# Side-chain changes in a minibinder against a bacterial nucleotidyl transferase domain

The target is a bacterial protein containing a polymerase nucleotidyl transferase domain.

Target sequence: MNKNEVMQLLNSLSPDYARFGVKSIGLFGSMARDEARIDSDIDILVEFKDTPTFDSYMNLKFYLEDLLGRNVDLVEKETLHPSLCSNVESELIEIAALPTVFRRHIGK

Its site combines a helical face (F54, D55, Y57, M58, K61, F62), an acidic strand (V72 to E76), and the neighboring segments D50 to T53 and E78 to P82. Every structure and binding outcome described here comes from computation, not measurement.

The starting binder has 63 residues: PKVRLVRISVSKKGIFYLRLSDGTYPEFDVDDPYAALTLIDDEDSIELIREWVRKYKEYRKRR

Computed backbone of the complex, before any changes:
């Protein structure tokens, strides 16, 4: 599975992300760099509208794992230390559009 | 002002990442939360972190 296949699958869930409280979601790490091995976990950066419960956080993780057939390492954007943001942003591949979620494209 | 939890997440390796109201980003291993908990004054925040730790440990036992 390559990054394009992952992104196609992630985009296919666009209508479902709102029920998980997701504001934005994207791929980073070895899969985004096309350096993933066949058994590599998939690194997903997520931003929630509000702080999730543990159960809602893990339910999203499991939902993505079922979709992708691979383990998912889910990272929440608001807990990412600012010193790491530029590295993650440099490789981040976000979903092209989330019809129910604003991102930084208003006035930008 | 009380230092409270703003956001919490956990990695697959059991590393917890916190965002606190004082602008800090402490992290801790699920098996050693004590030092990070000493940074927090708000009892509701401490209880939420302990609940996440407990639930993660239950999840880990089933995996």
């Amino acid at each position: 599975m390559n990054k394009n296949e992952v992104m196609q699958l992630l985009n296919s869930l666009s209508p479902d992300y709102a029920r998980f409280g997701v504001k934005s979601i994207g791929l980073f790490g070895s899969m985004a760099r096309d350096e993933a091995r066949i058994d590599s976990d998939i690194d997903i950066l997520v931003e929630f509208k509000d702080t999730p419960t543990f159960d809602s956080y893990m339910n999203l993780k499991f939902y993505l794992e079922d979709l992708l057939g691979r383990n998912v390492d889910l990272v929440e954007k608001e807990t990412l230390h600012p010193s790491l943001c530029s590295n993650v942003e440099s490789e981040l591949i976000e979903i092209a559009a989330l019809p129910t979620v604003f991102r930084r494209h208003i006035g930008k | 002002p009380k230092v409270r939890l703003v956001r919490i997440s956990v990695s697959k390796k059991g590393i917890f990442y916190l965002r606190l109201s004082d602008g800090t980003y402490p992290e801790f291993d699920v098996d050693d939360p004590y030092a990070a908990l000493t940074l927090i004054d708000d009892e509701d925040s401490i209880e939420l972190i302990r609940e996440w730790v407990r639930k993660y440990k239950e999840y880990r036992k089933r995996r």

The binder's first strand and the loop after it run past target T51, Y57, T79 and D73, while its second helix covers the helical face. Each mutant is built on the best design so far and compared with it. Mutations always refer to the binder.

## The charged rim

The short version for R19Q with K55N: likely much worse binding. In the starting design, R19 on the second strand forms a salt bridge with target E78, and K55 on the second helix pairs with target D55 while lying against F54. The mutant cannot be placed reliably. Losing the positive charges is a plausible cause, but their effects cannot be separated.

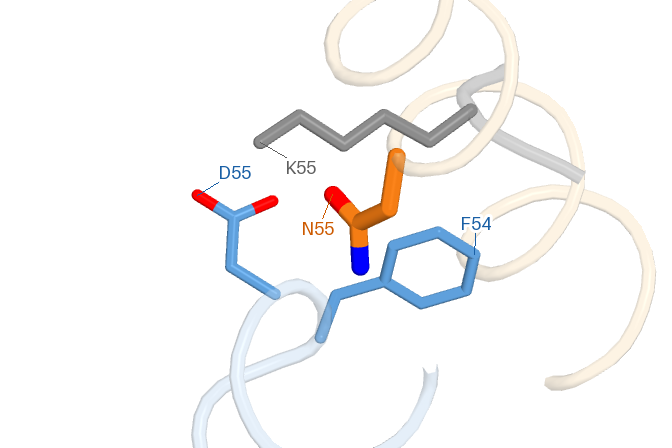
K55N beside target F54 and D55, with the old side chain in gray, the new one in orange and target residues in blue. Throughout, dashed lines are the polar contacts of just the one model drawn; the text follows the consensus of the predictions, so the two can differ.

The K12R variant is predicted to keep its affinity. Like lysine, arginine in this loop forms a salt bridge with target D41 and a backbone hydrogen bond to D73, although it now leans on K61 and N71 instead of D73. The conserved charge may explain the tie, and K12 stays.

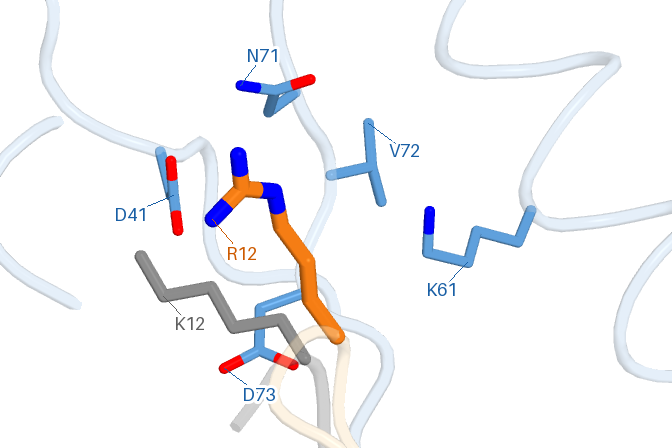
K12R with target D41, K61 and N71 to D73.

Against the best design so far, Y17K likely ties on binding. The second-strand tyrosine only grazes target T79, whereas lysine forms a salt bridge with D41. The binder also sits differently, so this is not simply a bond added to the old interface. The mutation is not kept.

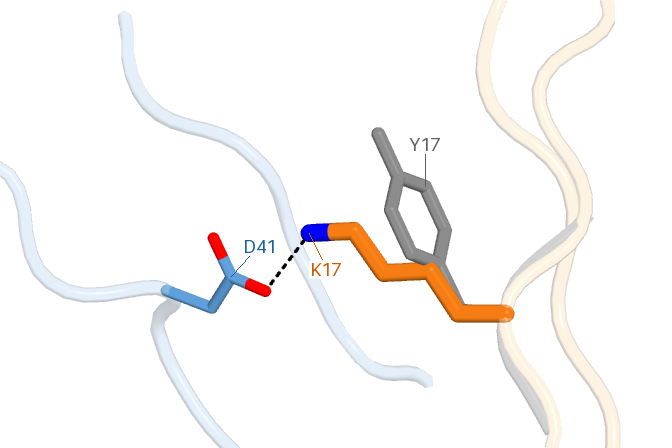
Y17K near target D41, with the old binder superposed on the new pose.

## The strands and their flanking contacts

For S9D, Y17I and Y59F together, the short version is likely worse binding. Binder S9, on the first strand, touches target Y57 and hydrogen-bonds to T79. Y17 makes little contact, and Y59 on the second helix rests against target M58 and F62. No dependable binding mode emerges. Aspartate may be unwelcome near target E76, but no single mutation can be blamed.

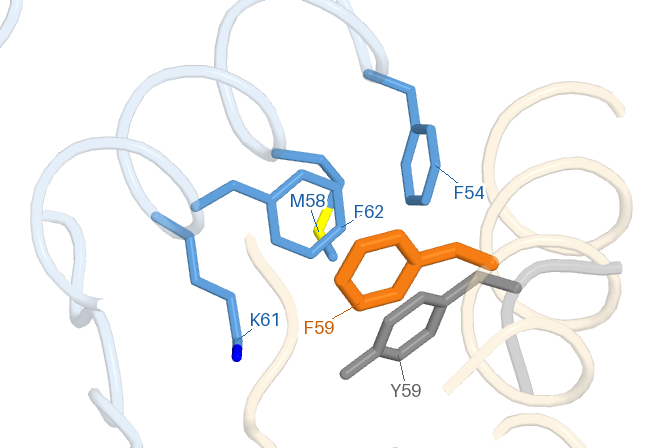
Y59F with target F54, M58, K61 and F62, the mutant superposed on the earlier design's pose.

The Y25L variant is expected to retain its affinity. The loop tyrosine covers target T79, L80, H81 and P82, and leucine keeps all but L80. A smaller nonpolar side chain seems adequate here, but with no advantage shown, Y25 remains.

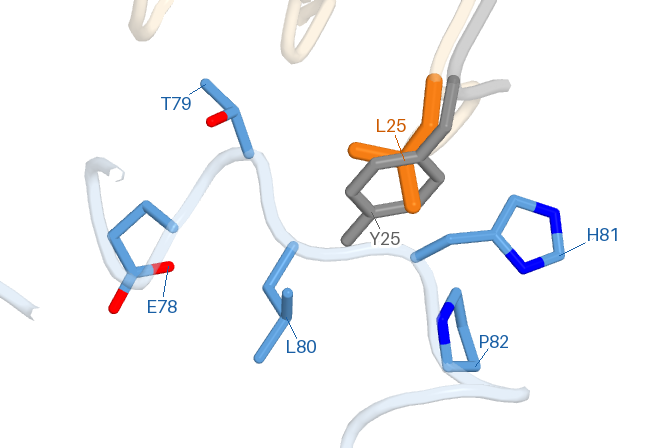
Y25L against target E78 to P82.

Compared with the best design so far, R7Y likely loses on binding. The first-strand arginine hydrogen-bonds to target T51 and lies against T51 and E78. With tyrosine, the binder's placement is uncertain, perhaps because a rigid ring fits poorly where a flexible chain lay.

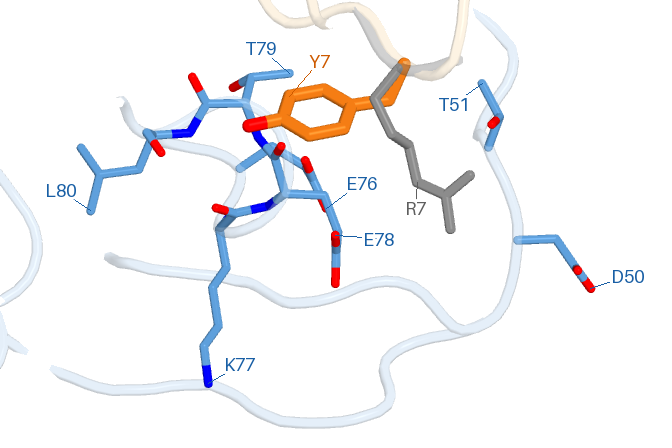
R7Y with target D50, T51 and E76 to L80, the mutant superposed on the earlier design's pose.

## The first strand and its loop

In short, V6R, V10P and K12R together likely give better binding. On the first strand, position 6 loses its backbone hydrogen bond to target T51. Proline at 10, which has no amide hydrogen, trades a backbone bond to target Y57 for nonpolar contact with it. R12 forms a salt bridge with target D73 in place of D41, and binder R7 gains one with E76.

K12R alone was neutral, so the gain presumably needs at least one of the other mutations, though the contacts do not show which. All three are carried forward.

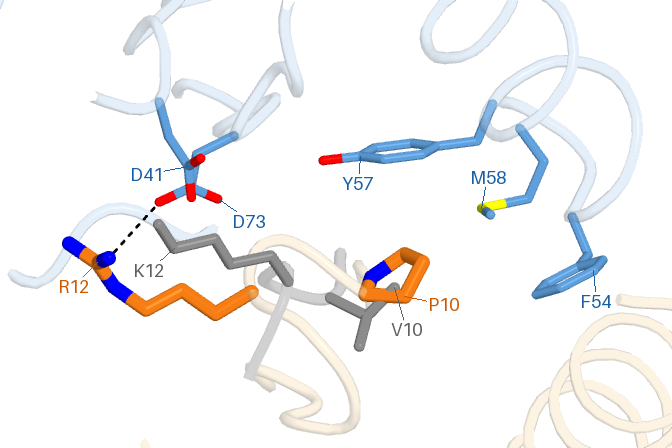
V10P and K12R with target D41, F54, Y57, M58 and D73.

The variant with P10V and R12Q is predicted to gain affinity. Valine restores the backbone hydrogen bond to target Y57 and also rests against that residue. Glutamine gives up the salt bridge with target D73, but hydrogen-bonds to K61 and makes a backbone bond to D73. Binder R6 also recovers the backbone bond to target T51. This hydrogen bonding may outweigh the lost charge, although neither mutation is tested alone. This mutant becomes the best design so far.

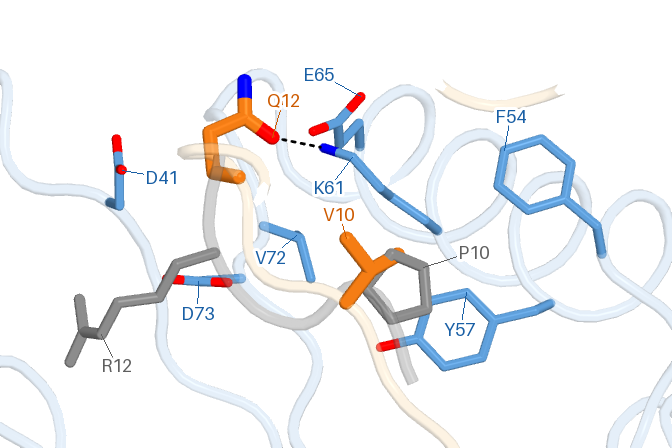
R12Q and P10V with target D41, F54, Y57, K61, E65, V72 and D73.

Against that design, Q12S likely loses on binding. Serine keeps the backbone bond to target D73 but loses the hydrogen bond to K61, presumably because it is too short. This suggests that glutamine's reach matters, and Q12 stays.

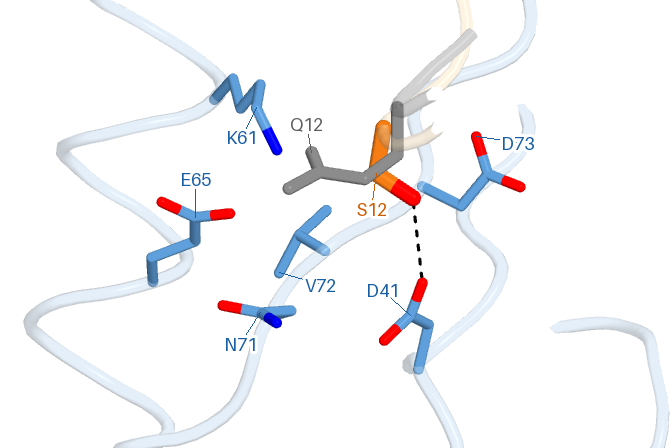
Q12S with target D41, K61, E65 and N71 to D73.

The short version for R7Q, I8M and S9E: likely far worse binding. Along the first strand, R7 lies against target E76 and E78, S9 touches E76 and T79, and I8 has only marginal contact. The mutant finds no reliable position. Removing a positive charge and adding a negative one beside target glutamates could cause repulsion, but the mutations are not isolated.

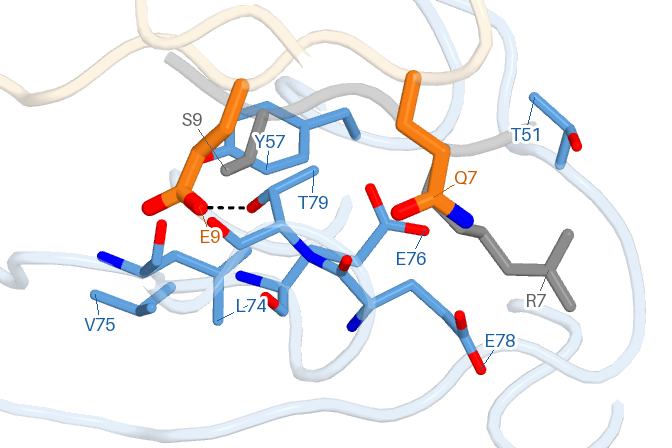
R7Q and S9E with target T51, Y57, L74 to E76, E78 and T79.

The V10W variant loses a great deal of predicted affinity. Tryptophan keeps valine's backbone bond to target Y57 and extends its contact to F54, M58 and K61. However, binder Q12 loses its hydrogen bonds to target K61 and D73. The bulky ring probably displaces the adjoining loop, at a cost that the added contact does not repay.

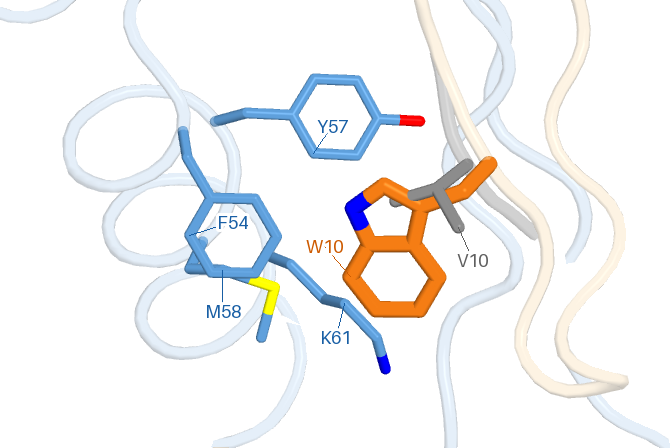
V10W against target F54, Y57, M58 and K61.

## The loops and the second helix

Relative to the best design so far, Q12S with Y25E likely loses heavily on binding. The mutations remove the glutamine that reaches target K61 and the ring that covers T79 to P82, and the modelled complex is unreliable. Q12S alone was less damaging, which implicates Y25E in the further decline. Since leucine was tolerated earlier, this patch appears to prefer a nonpolar cover to an acid.

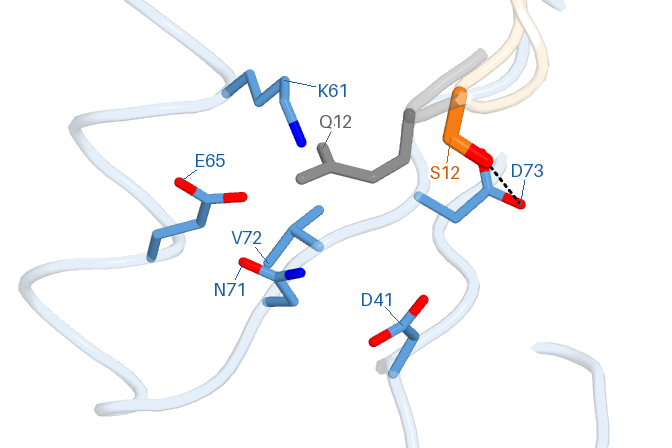
Q12S with target D41, K61, E65 and N71 to D73.

For S11Q with K55R, the short version is likely worse binding. The first-strand serine scarcely reaches target D73, whereas glutamine lies against V75. Arginine preserves lysine's contact with target F54 and its salt bridge with D55. These contacts do not explain the decline, and neither mutation is kept.

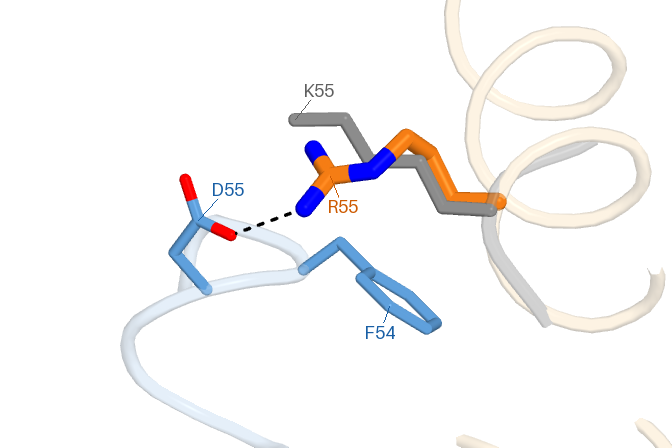
K55R with target F54 and D55.

The variant with R7K and W52I is expected to lose much of its affinity. Before the change, R7 lies against target E76 and E78, and W52 on the second helix spans target P52, T53, F54 and Y57. Afterwards, no trustworthy arrangement is found. Isoleucine probably cannot replace so broad an aromatic surface, though the lysine may also contribute.

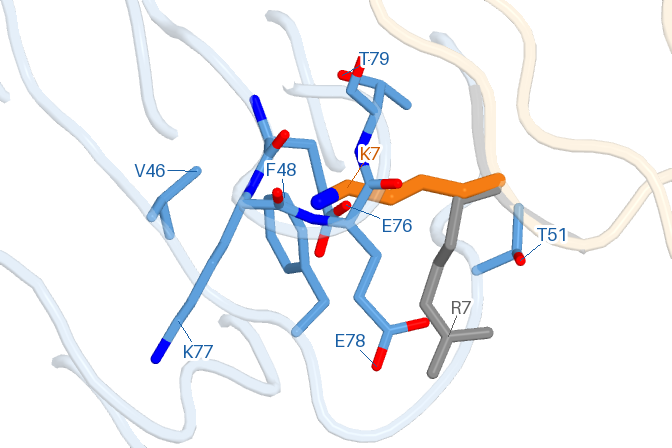
R7K with target V46, F48, T51 and E76 to T79, the mutant superposed on the earlier design's pose.

## The strands around target T79

Against the best design so far, S9K likely loses on binding by a wide margin. Serine sits close to target E76 and T79, and with lysine the binder has no well-defined placement. A positive charge might seem to suit E76, but mutants carrying aspartate or glutamate here also fared badly, albeit alongside other mutations. The position probably lacks room for a larger, charged side chain.

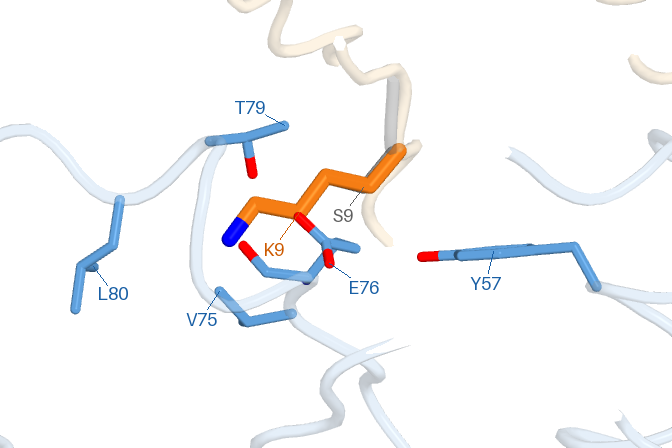
S9K with target Y57, V75, E76, T79 and L80, the mutant superposed on the earlier design's pose.

The short version for R7M: likely much better binding. Arginine lies against target E76 and E78, and methionine keeps those contacts while adding T51, P52 and T79. Despite the nearby acids, this pocket seems to reward a flexible nonpolar chain that can settle against proline and threonine. That reading also fits the poor result with rigid tyrosine in the starting design. M7 is carried forward.

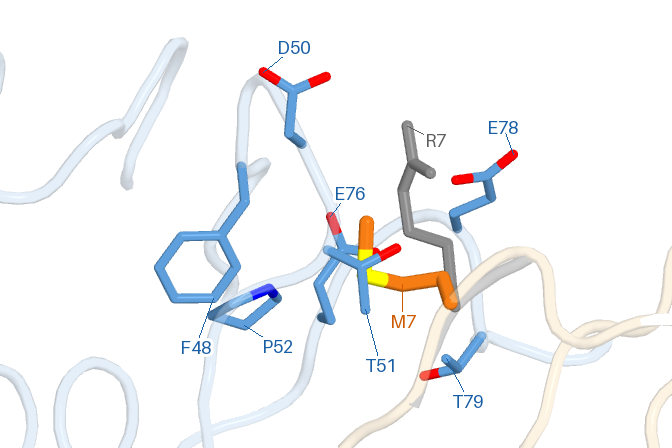
R7M with target F48, D50 to P52, E76, E78 and T79.

The L18I variant is predicted to keep its affinity. Either side chain on the second strand only brushes target T79, so the interface probably has little to distinguish them by. L18 is retained.

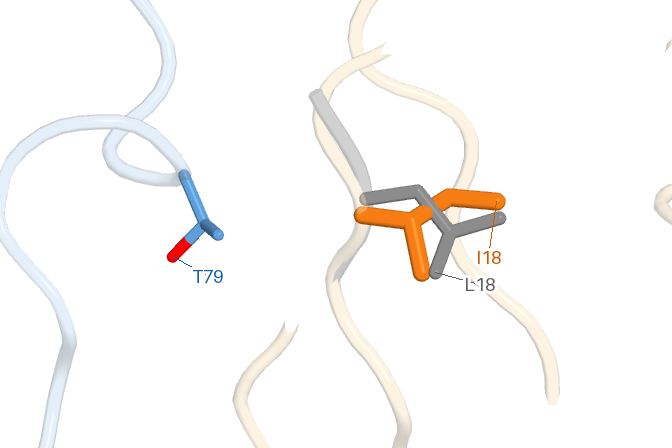
L18I near target T79.

## What the target favors

The best design overall carries V6R, R7M and K12Q, with valine restored at position 10. Its interface is modelled with confidence, and it is predicted to bind far better than the starting design.

Final sequence: PKVRLRMISVSQKGIFYLRLSDGTYPEFDVDDPYAALTLIDDEDSIELIREWVRKYKEYRKRR

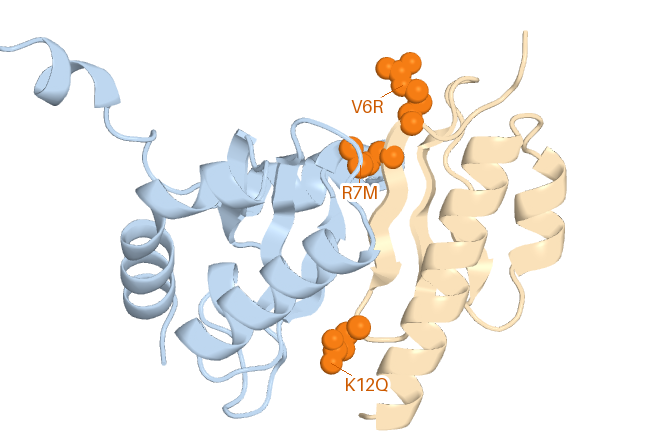
The whole final complex, with the target in pale blue, the binder in pale orange and side chains that differ from the start as orange spheres.

The predictions favor a first strand and loop held by backbone hydrogen bonds from binder positions 6, 10 and 12 to target T51, Y57 and D73. Position 7 does best with methionine, lying between target T51, P52 and E76 to T79. Position 9 favors a small polar residue that can bond to target T79, position 10 a compact nonpolar one, and position 12 a polar side chain long enough to reach target K61.

Binder position 25 appears to need a ring or nonpolar chain over target T79 to P82. On the second helix, aromatic W52, Y56 and Y59 cover the target's P52 to F62 face, and K55 pairs with target D55. The case for keeping these is less direct, since Y56 is never mutated and the others change only in combination.

The predictions argue against tyrosine at binder position 7, charge or bulk at 9, tryptophan at 10, serine at 12 and an acid at 25. They also suggest that neither extra contact nor a charge complementary to the acidic surface helps unless the side chain fits without disturbing its neighbors.